The target was the DUF4352 domain-containing protein from Streptomyces kronopolitis.

Target sequence: MEPSETPAKTPLVAVGKSGTYTAEDSATHVKTKMQITLKDVRTVSPSEINTTSKPKGQFVVLTLTVKNIGNKDGGFHPYGLMKWEDTQTAEQDASTLEKTDVGQDIDATYRPGQNVTGDVVLDVPRMGGKVNFYDGLAAASLSFELPAD

Starting nanobody, numbered sequentially along the chain: QVKLEESGGGLVQAGGSLRLSCAASERLSDGYLVAWFRQAPGAEREFVAVIAWNSDDTYYADSVKGRFTISRDNAKVTVYLQMNNLKREDTAVYFCAVALNYRGFRKPEGYVYWGQGTQVTVSS

Predicted complex (target, then binder):
Amino acid sequence: MEPSETPAKTPLVAVGKSGTYTAEDSATHVKTKMQITLKDVRTVSPSEINTTSKPKGQFVVLTLTVKNIGNKDGGFHPYGLMKWEDTQTAEQDASTLEKTDVGQDIDATYRPGQNVTGDVVLDVPRMGGKVNFYDGLAAASLSFELPAD
Amino acid sequence: QVKLEESGGGLVQAGGSLRLSCAASERLSDGYLVAWFRQAPGAEREFVAVIAWNSDDTYYADSVKGRFTISRDNAKVTVYLQMNNLKREDTAVYFCAVALNYRGFRKPEGYVYWGQGTQVTVSS
């Protein structure tokens, strides 16, 4: 009998829900617990986010609340660390440098108790599937569910 | 140590175009960003545009969207800023800069290597 040992699965965060992960500073190895709430997911055109860039697929905006729920400083730096997949498409980079020009910049270092709500702009082939967030180089720390159209 | 050399600045009439170049002295890492900042007399350095070294990912300040285009040539280790439809408020010293990671890419504090700057002057 194989023991019921399932590797810890990456939490999948649906709209309106929260997940936690441990952020680790790569230089100091200080760890702190972070919480992310997925407030909203929407598609946008380039003009809606005031950009002249064209997406490879389509722009999708995640509105996130990022909160440091630990007792040390922790960072959230999503560019290059967000990858999209669905059941029929292998994982691929979804990060962009785009911003929505509204809300606060969530790409930051957070003091204990600090939280910020802001947007991440992704480029994905289609709605649906999930976006894996890698805080580091190992397995995904959190995944965000994209609603199907 | 990466050294950056800007070129292509000069005097141009409003509505005109210039192309700035930023040549790096050695190869850049895949995770690096290359940006243009500008500084008018009496002002702080202002973010203009950024490109990721190993992708087509870009971002532009609102004041230049639709008029400026950042691009790169990896073989020449060079980043370009094509500036079209120039306005008097574009007059500044333009600086090329490199960041080693993606944190705070719109702020000068995120950049570790800087060029000496090239003057762009837009006349009426």
């Amino acid at each position: 009998m194989e023991p019921s040992e399932t590797p810890a699965k990456t939490p999948l965060v649906a709209v309106g829900k929260s997940g936690t992960y441990t952020a680790e500073d790569s230089a100091t190895h200080v760890k702190t617990k972070m919480q992310i709430t997925l407030k909203d997911v929407r598609t946008v055109s380039p003009s809606e986010i005031n950009t002249t860039s064209k997406p490879k697929g389509q722009f999708v905006v995640l509105t996130l609340t990022v909160k440091n729920i630990g007792n040390k400083d922790g960072g959230f730096h999503p560019y290059g660390l967000m990858k999209w997949e669905d059941t029929q498409t292998a994982e691929q980079d979804a990060s962009t440098l785009e911003k929505t020009d509204v809300g606060q910049d969530i790409d930051a270092t957070y003091r204990p108790g600090q939280n910020v709500t802001g947007d991440v702009v992704l480029d994905v082939p289609r709605m649906g599937g999930k976006v894996n967030f890698y805080d580091g180089l190992a397995a995904a720390s959190l995944s965000f569910e994209l609603p199907a159209d | 140590q990466v050294k950056l050399e800007e070129s292509g600045g000069g005097l141009v009439q409003a509505g005109g175009s210039l192309r700035l170049s930023c040549a790096a002295s050695e190869r850049l890492s895949d995770g690096y960003l290359v940006a243009w900042f500008r500084q008018a007399p009496g002002a702080e350095r202002e973010f203009v545009a950024v490109i990721a070294w190993n992708s087509d990912d870009t971002y532009y300040a609102d004041s230049v969207k639709g008029r400026f285009t950042i691009s790169r040539d990896n073989a020449k280790v060079t980043v370009y800023l094509q500036m079209n439809n120039l306005k008097r408020e574009d007059t500044a010293v333009y600086f090329c800069a490199v960041a080693l990671n993606y944190r705070g890419f719109r702020k000068p504090e995120g950049y570790v290597y800087w060029g000496q700057g090239t003057q762009v002057t837009v006349s009426s």

All structures and binding outcomes described here were computed, and none was measured in an assay.

## Candidate 1: D57N, R103G and G104L

Benchmarked against the starting nanobody, the D57N/R103G/G104L variant ranked higher for predicted binding. In CDR2, D57 had hydrogen-bonded to target Y79 and rested against both it and L97. N57 kept the L97 contact and bonded instead to the backbone of target S95. In CDR3, R103G gave up a contact with target H77, while L104, like the glycine before it, only grazed target D107.

Removing two charges may have made the surface easier to bury, but no single mutation could be credited. All three were carried forward as the running best.

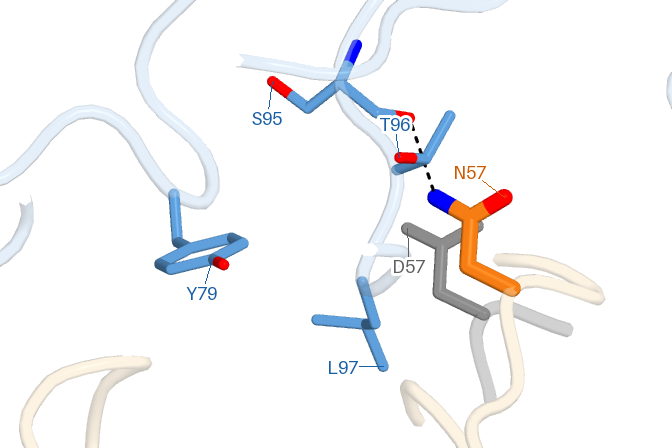
D57N is shown with the old side chain in gray, the new one in orange, and target Y79, S95, T96 and L97 in blue. Throughout, dashed lines are the polar contacts of just the one model drawn; a bond that most other predictions lack is treated as absent in the text.

## Candidate 2: T58F, F105L and R106Q

The model suggested that T58F, F105L and R106Q left affinity far lower than before. In the running best, T58 hydrogen-bonded to target S53, F105 lay against target Y79 and L97, and R106 bonded to Y79 while leaning on target K99. The variant could not be placed reliably on the target, so the loss of a hydroxyl, an aromatic ring or a charge could each have contributed.

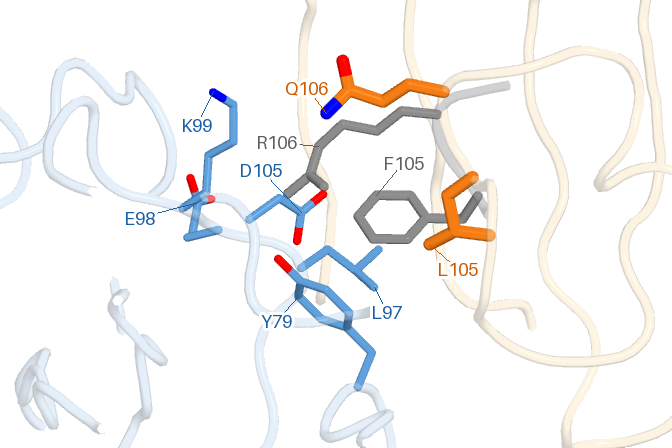
R106Q and F105L are overlaid on the earlier pose near target Y79, L97 and K99.

## Candidate 3: R106Y

With R106Y, predicted binding deteriorated sharply relative to the running best. Tyrosine exchanged arginine's contacts with target Y79 and K99 for a hydrogen bond to target D105, and binder F105 gained contact with K99. These additions did not compensate, perhaps because a rigid, neutral ring was a poor substitute for a long, flexible, charged side chain.

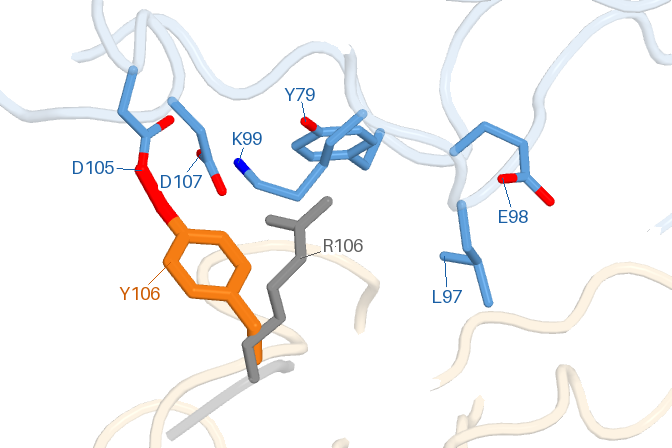
R106Y appears with target Y79, K99 and D105.

## Candidate 4: L33R

When L33R was introduced into the running best, modelled binding declined steeply. L33, in CDR1, had made a nonpolar contact with target L97. No dependable arrangement emerged for the variant, but burying a charge against leucine would plausibly have been costly.

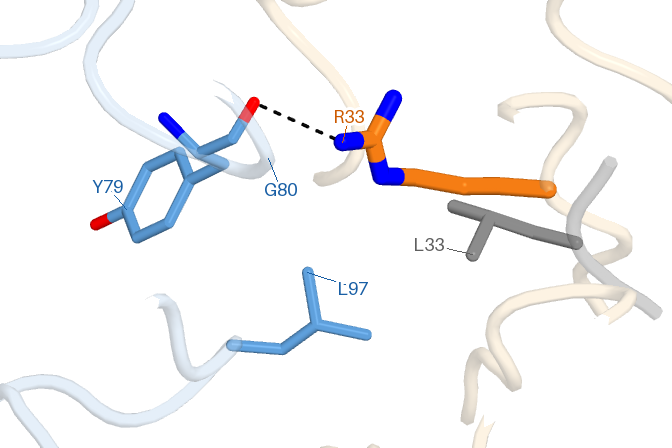
L33R is shown beside target Y79, G80 and L97.

## Candidate 5: V50Y, Y102M and R106T

V50Y, Y102M and R106T were tried together, and binding dropped heavily in the model. V50, in CDR2, had brushed target L97, while Y102, in CDR3, had covered target Y79, G80 and L97. The mutations added bulk at the first site, removed a ring at the second, and shortened the side chain that had reached target Y79 and K99. The resulting geometry was uncertain, and the effects could not be separated.

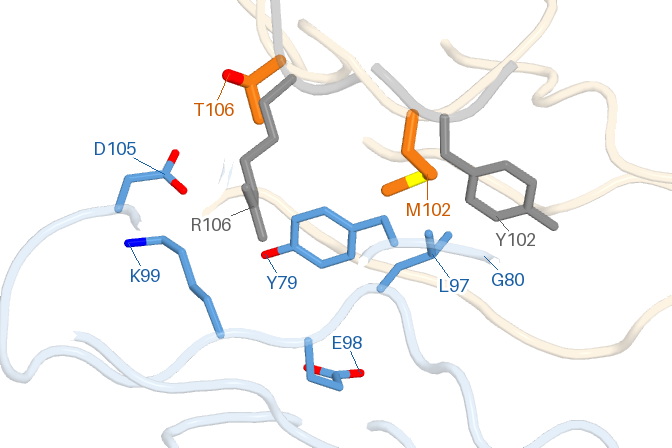
Y102M and R106T are superimposed on the earlier pose with target Y79, G80, L97 and K99.

## Candidate 6: V50W

Predicted affinity for the V50W variant went far down. Although valine had made only a glancing contact with target L97, tryptophan left the nanobody without a convincing placement. The large indole may have crowded L97 or disturbed the neighboring binder loops, so a light contact did not necessarily mean spare room.

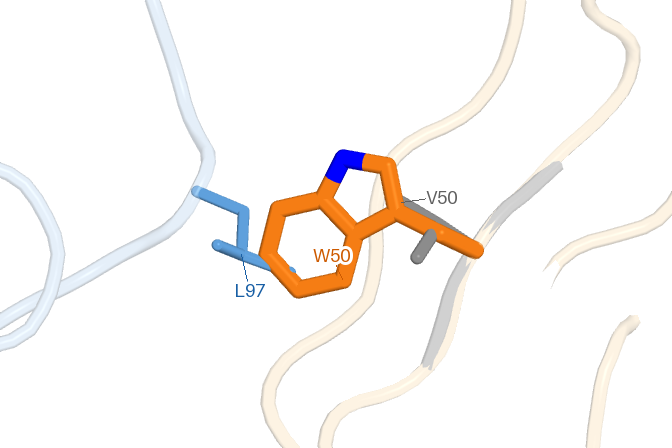
V50W is laid onto the earlier pose beside target L97.

## Candidate 7: R106K

Against the running best, the R106K variant ranked far lower for predicted binding. Arginine had engaged target Y79 and K99, whereas the lysine variant had no trustworthy bound arrangement. Since both residues are positive, the result suggested a need for arginine's greater reach or its flat guanidinium group, which can donate several hydrogen bonds.

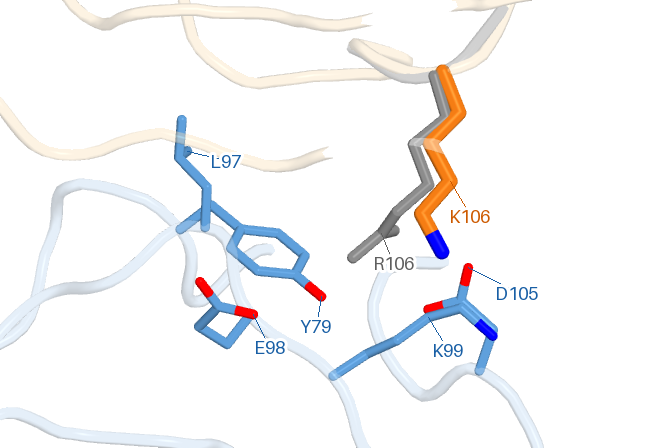
R106K is overlaid on the earlier pose near target Y79, K99 and D105.

## Candidate 8: Y59H, Y102L and R106K

The model indicated that Y59H, Y102L and R106K left affinity much lower than before. Y59, in CDR2, had lain along target L97, E98 and K99, and binder Y102 against target Y79, G80 and L97. Smaller side chains might have covered these stretches less well, but the new contacts were unresolved, and R106K alone had already produced a large loss.

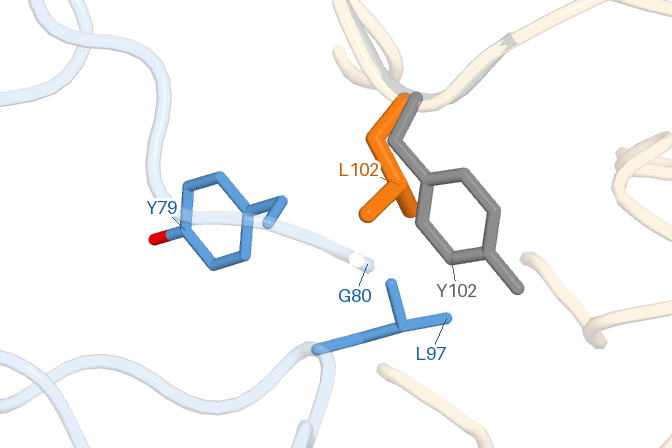
Y102L is superimposed on the earlier pose with target Y79, G80 and L97.

## Candidate 9: Y59M, F105W and R106K

With Y59M, F105W and R106K, computed binding deteriorated greatly. Binder Y59 and F105 had both bordered target L97, and the mutations removed one ring and enlarged the other. The complex could not be modelled with confidence, and the presence of R106K prevented a separate judgment of either change.

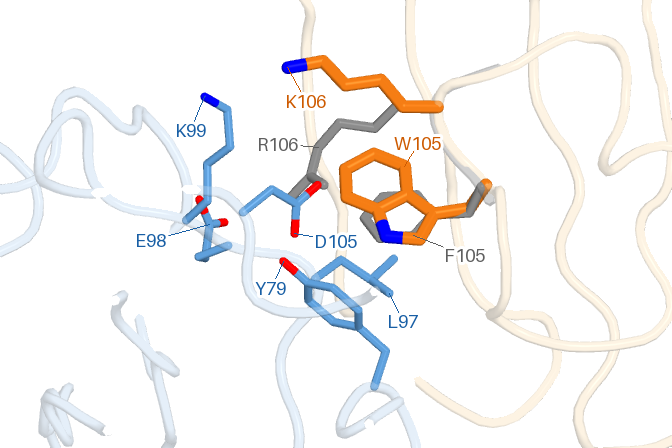
R106K and F105W are laid onto the earlier pose near target Y79, L97 and K99.

## Candidate 10: L33Y, Y59I and R106K

When L33Y, Y59I and R106K entered the running best, predicted binding declined severely. Two partners of target L97 were reshaped, one from aliphatic to aromatic and the other the reverse. No reliable structure showed how they fitted, and the lysine could have accounted for the decline by itself.

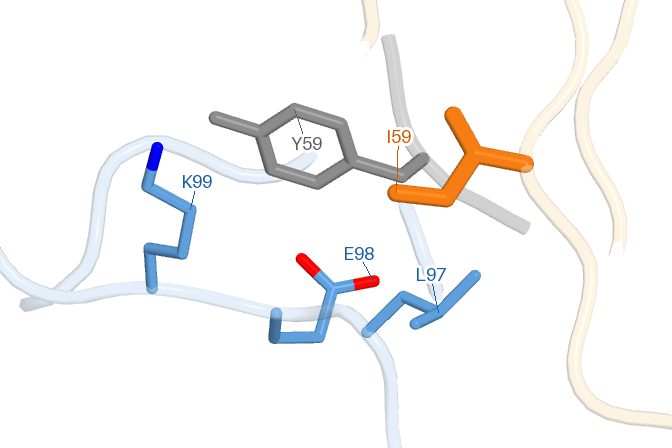
Y59I appears beside target L97, E98 and K99.

## Candidate 11: T58N, F105S and R106Y

T58N, F105S and R106Y were tried, and modelled binding dropped sharply. Asparagine replaced the threonine that had bonded to target S53, and serine offered little of the nonpolar surface that phenylalanine had presented to target Y79 and L97. The variant's placement was doubtful, however, and R106Y had been damaging on its own.

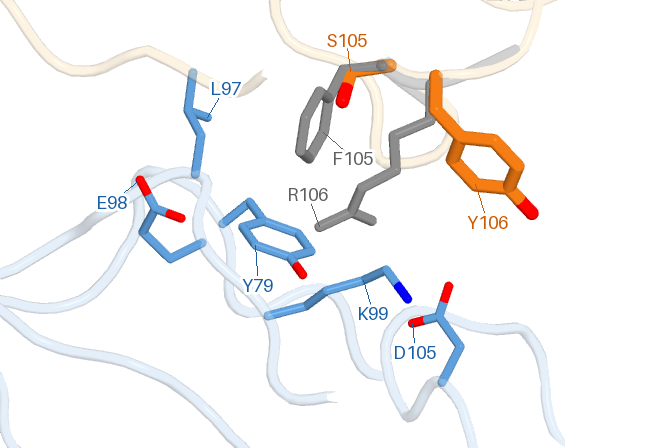
R106Y and F105S are overlaid on the earlier pose with target Y79, L97, K99 and D105.

## Candidate 12: G31R

Predicted affinity for the G31R variant stayed about the same. Neither glycine nor arginine at this CDR1 position made lasting contact with the target, which probably explained the tolerance. The mutation was not kept, and candidate 1 remained the running best.

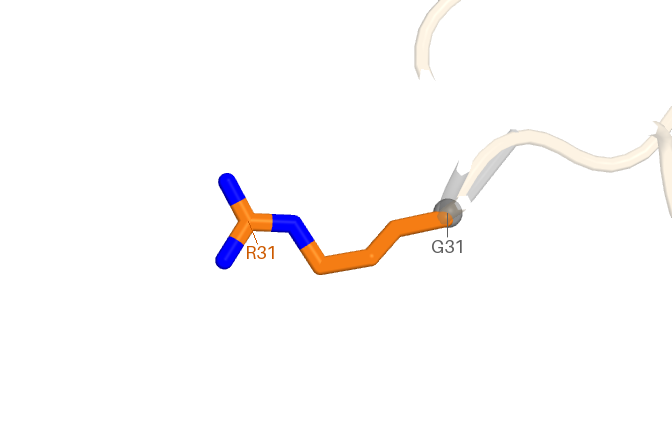
G31R is shown with no target residue near enough to be drawn.

## Candidate 13: Y102N

Benchmarked against the running best, the Y102N variant ranked higher for predicted binding. Tyrosine had rested on target Y79, G80 and L97. Asparagine settled against target H77 and Y79 and hydrogen-bonded to the backbone of both, suggesting that a compact amide suited this loop better than a broad ring.

Other contacts shifted too. Target Y79 gained a contact with binder L33 and a hydrogen bond with N57, while losing its contact with binder F105 and its bond with R106. Binder D62 also came near target D101, a possible repulsion. Y102N was carried forward.

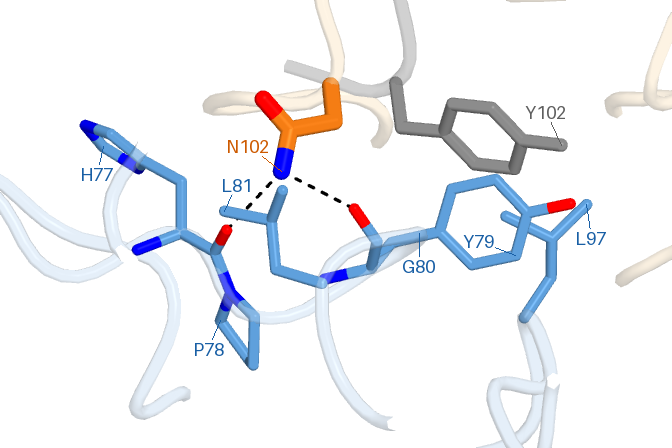
Y102N is shown with target H77, P78, Y79, G80, L81 and L97.

## Candidate 14: A52W, F105I and R106L

The model suggested that A52W, F105I and R106L left affinity far below that of the new running best. There, A52 in CDR2 skimmed target Y79 and L97, while F105 lay on L97 and bonded through its backbone to target D107. Binder R106 formed a salt bridge with target D105, bonded to the L97 backbone and leaned on K99.

Leucine could supply neither of arginine's polar interactions, and tryptophan may have been too bulky. Without a credible structure, both explanations remained inferences.

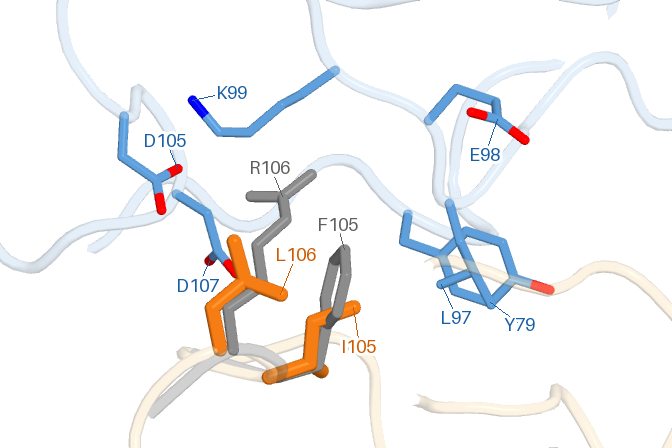
R106L and F105I are superimposed on the earlier pose near target L97, K99, D105 and D107.

## Candidate 15: I51F, A52L and S55T

With I51F, A52L and S55T, predicted binding deteriorated steeply. These CDR2 residues had touched the target only lightly: I51 at L97, S55 at Y79, and A52 at both. Every replacement was larger, which made crowding plausible, but the variant's contacts were too uncertain to establish a cause. None was kept.

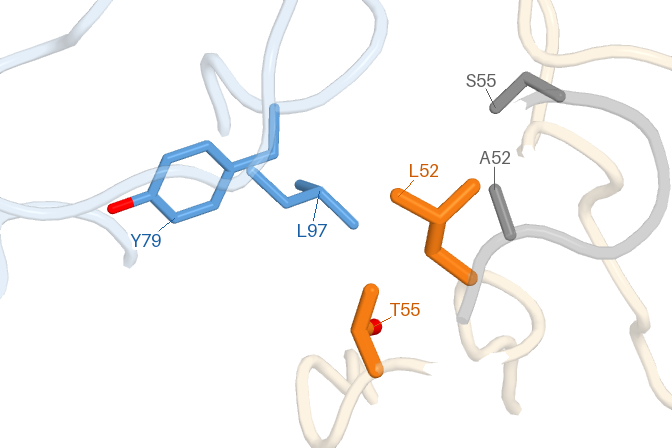
A52L and S55T appear with target Y79 and L97.

## The final design

The best design overall was candidate 13, carrying D57N, Y102N, R103G and G104L. It ranked far above the starting nanobody for predicted binding, and its interface was modelled with moderate confidence.

Final sequence: QVKLEESGGGLVQAGGSLRLSCAASERLSDGYLVAWFRQAPGAEREFVAVIAWNSDNTYYADSVKGRFTISRDNAKVTVYLQMNNLKREDTAVYFCAVALNNGLFRKPEGYVYWGQGTQVTVSS

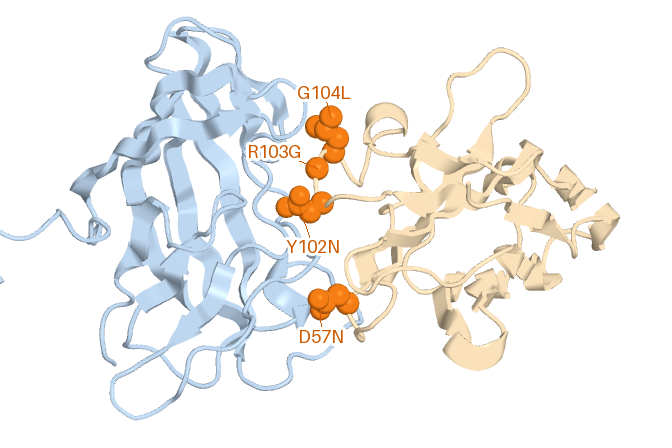
The final complex is shown with the target in pale blue, the binder in pale orange, and side chains that differ from the start as orange spheres.

The predictions favored a binder that surrounded target L97 with nonpolar and aromatic side chains, here L33, V50, Y59 and F105, and hydrogen-bonded to the nearby loops. Binder position 102 did better with asparagine, which reached the backbone of target H77 and Y79. Position 106 called for arginine, which in the final model linked target D105 and the L97 backbone. Binder N57 bonded to target Y79 and the S95 backbone, and L104 lay against target H77, although neither mutation was tested alone. Further hydrogen bonds joined the backbone of binder L104 and F105 to target D107, and framework K65 to the backbone of target N50.

The clearest changes to avoid, according to the predictions, were arginine at binder position 33, tryptophan at 50, and tyrosine or even lysine at 106. Added bulk at 51, 52 and 55, and replacements of T58, Y59 or F105, were disfavored only in combinations, so their individual costs remained unknown.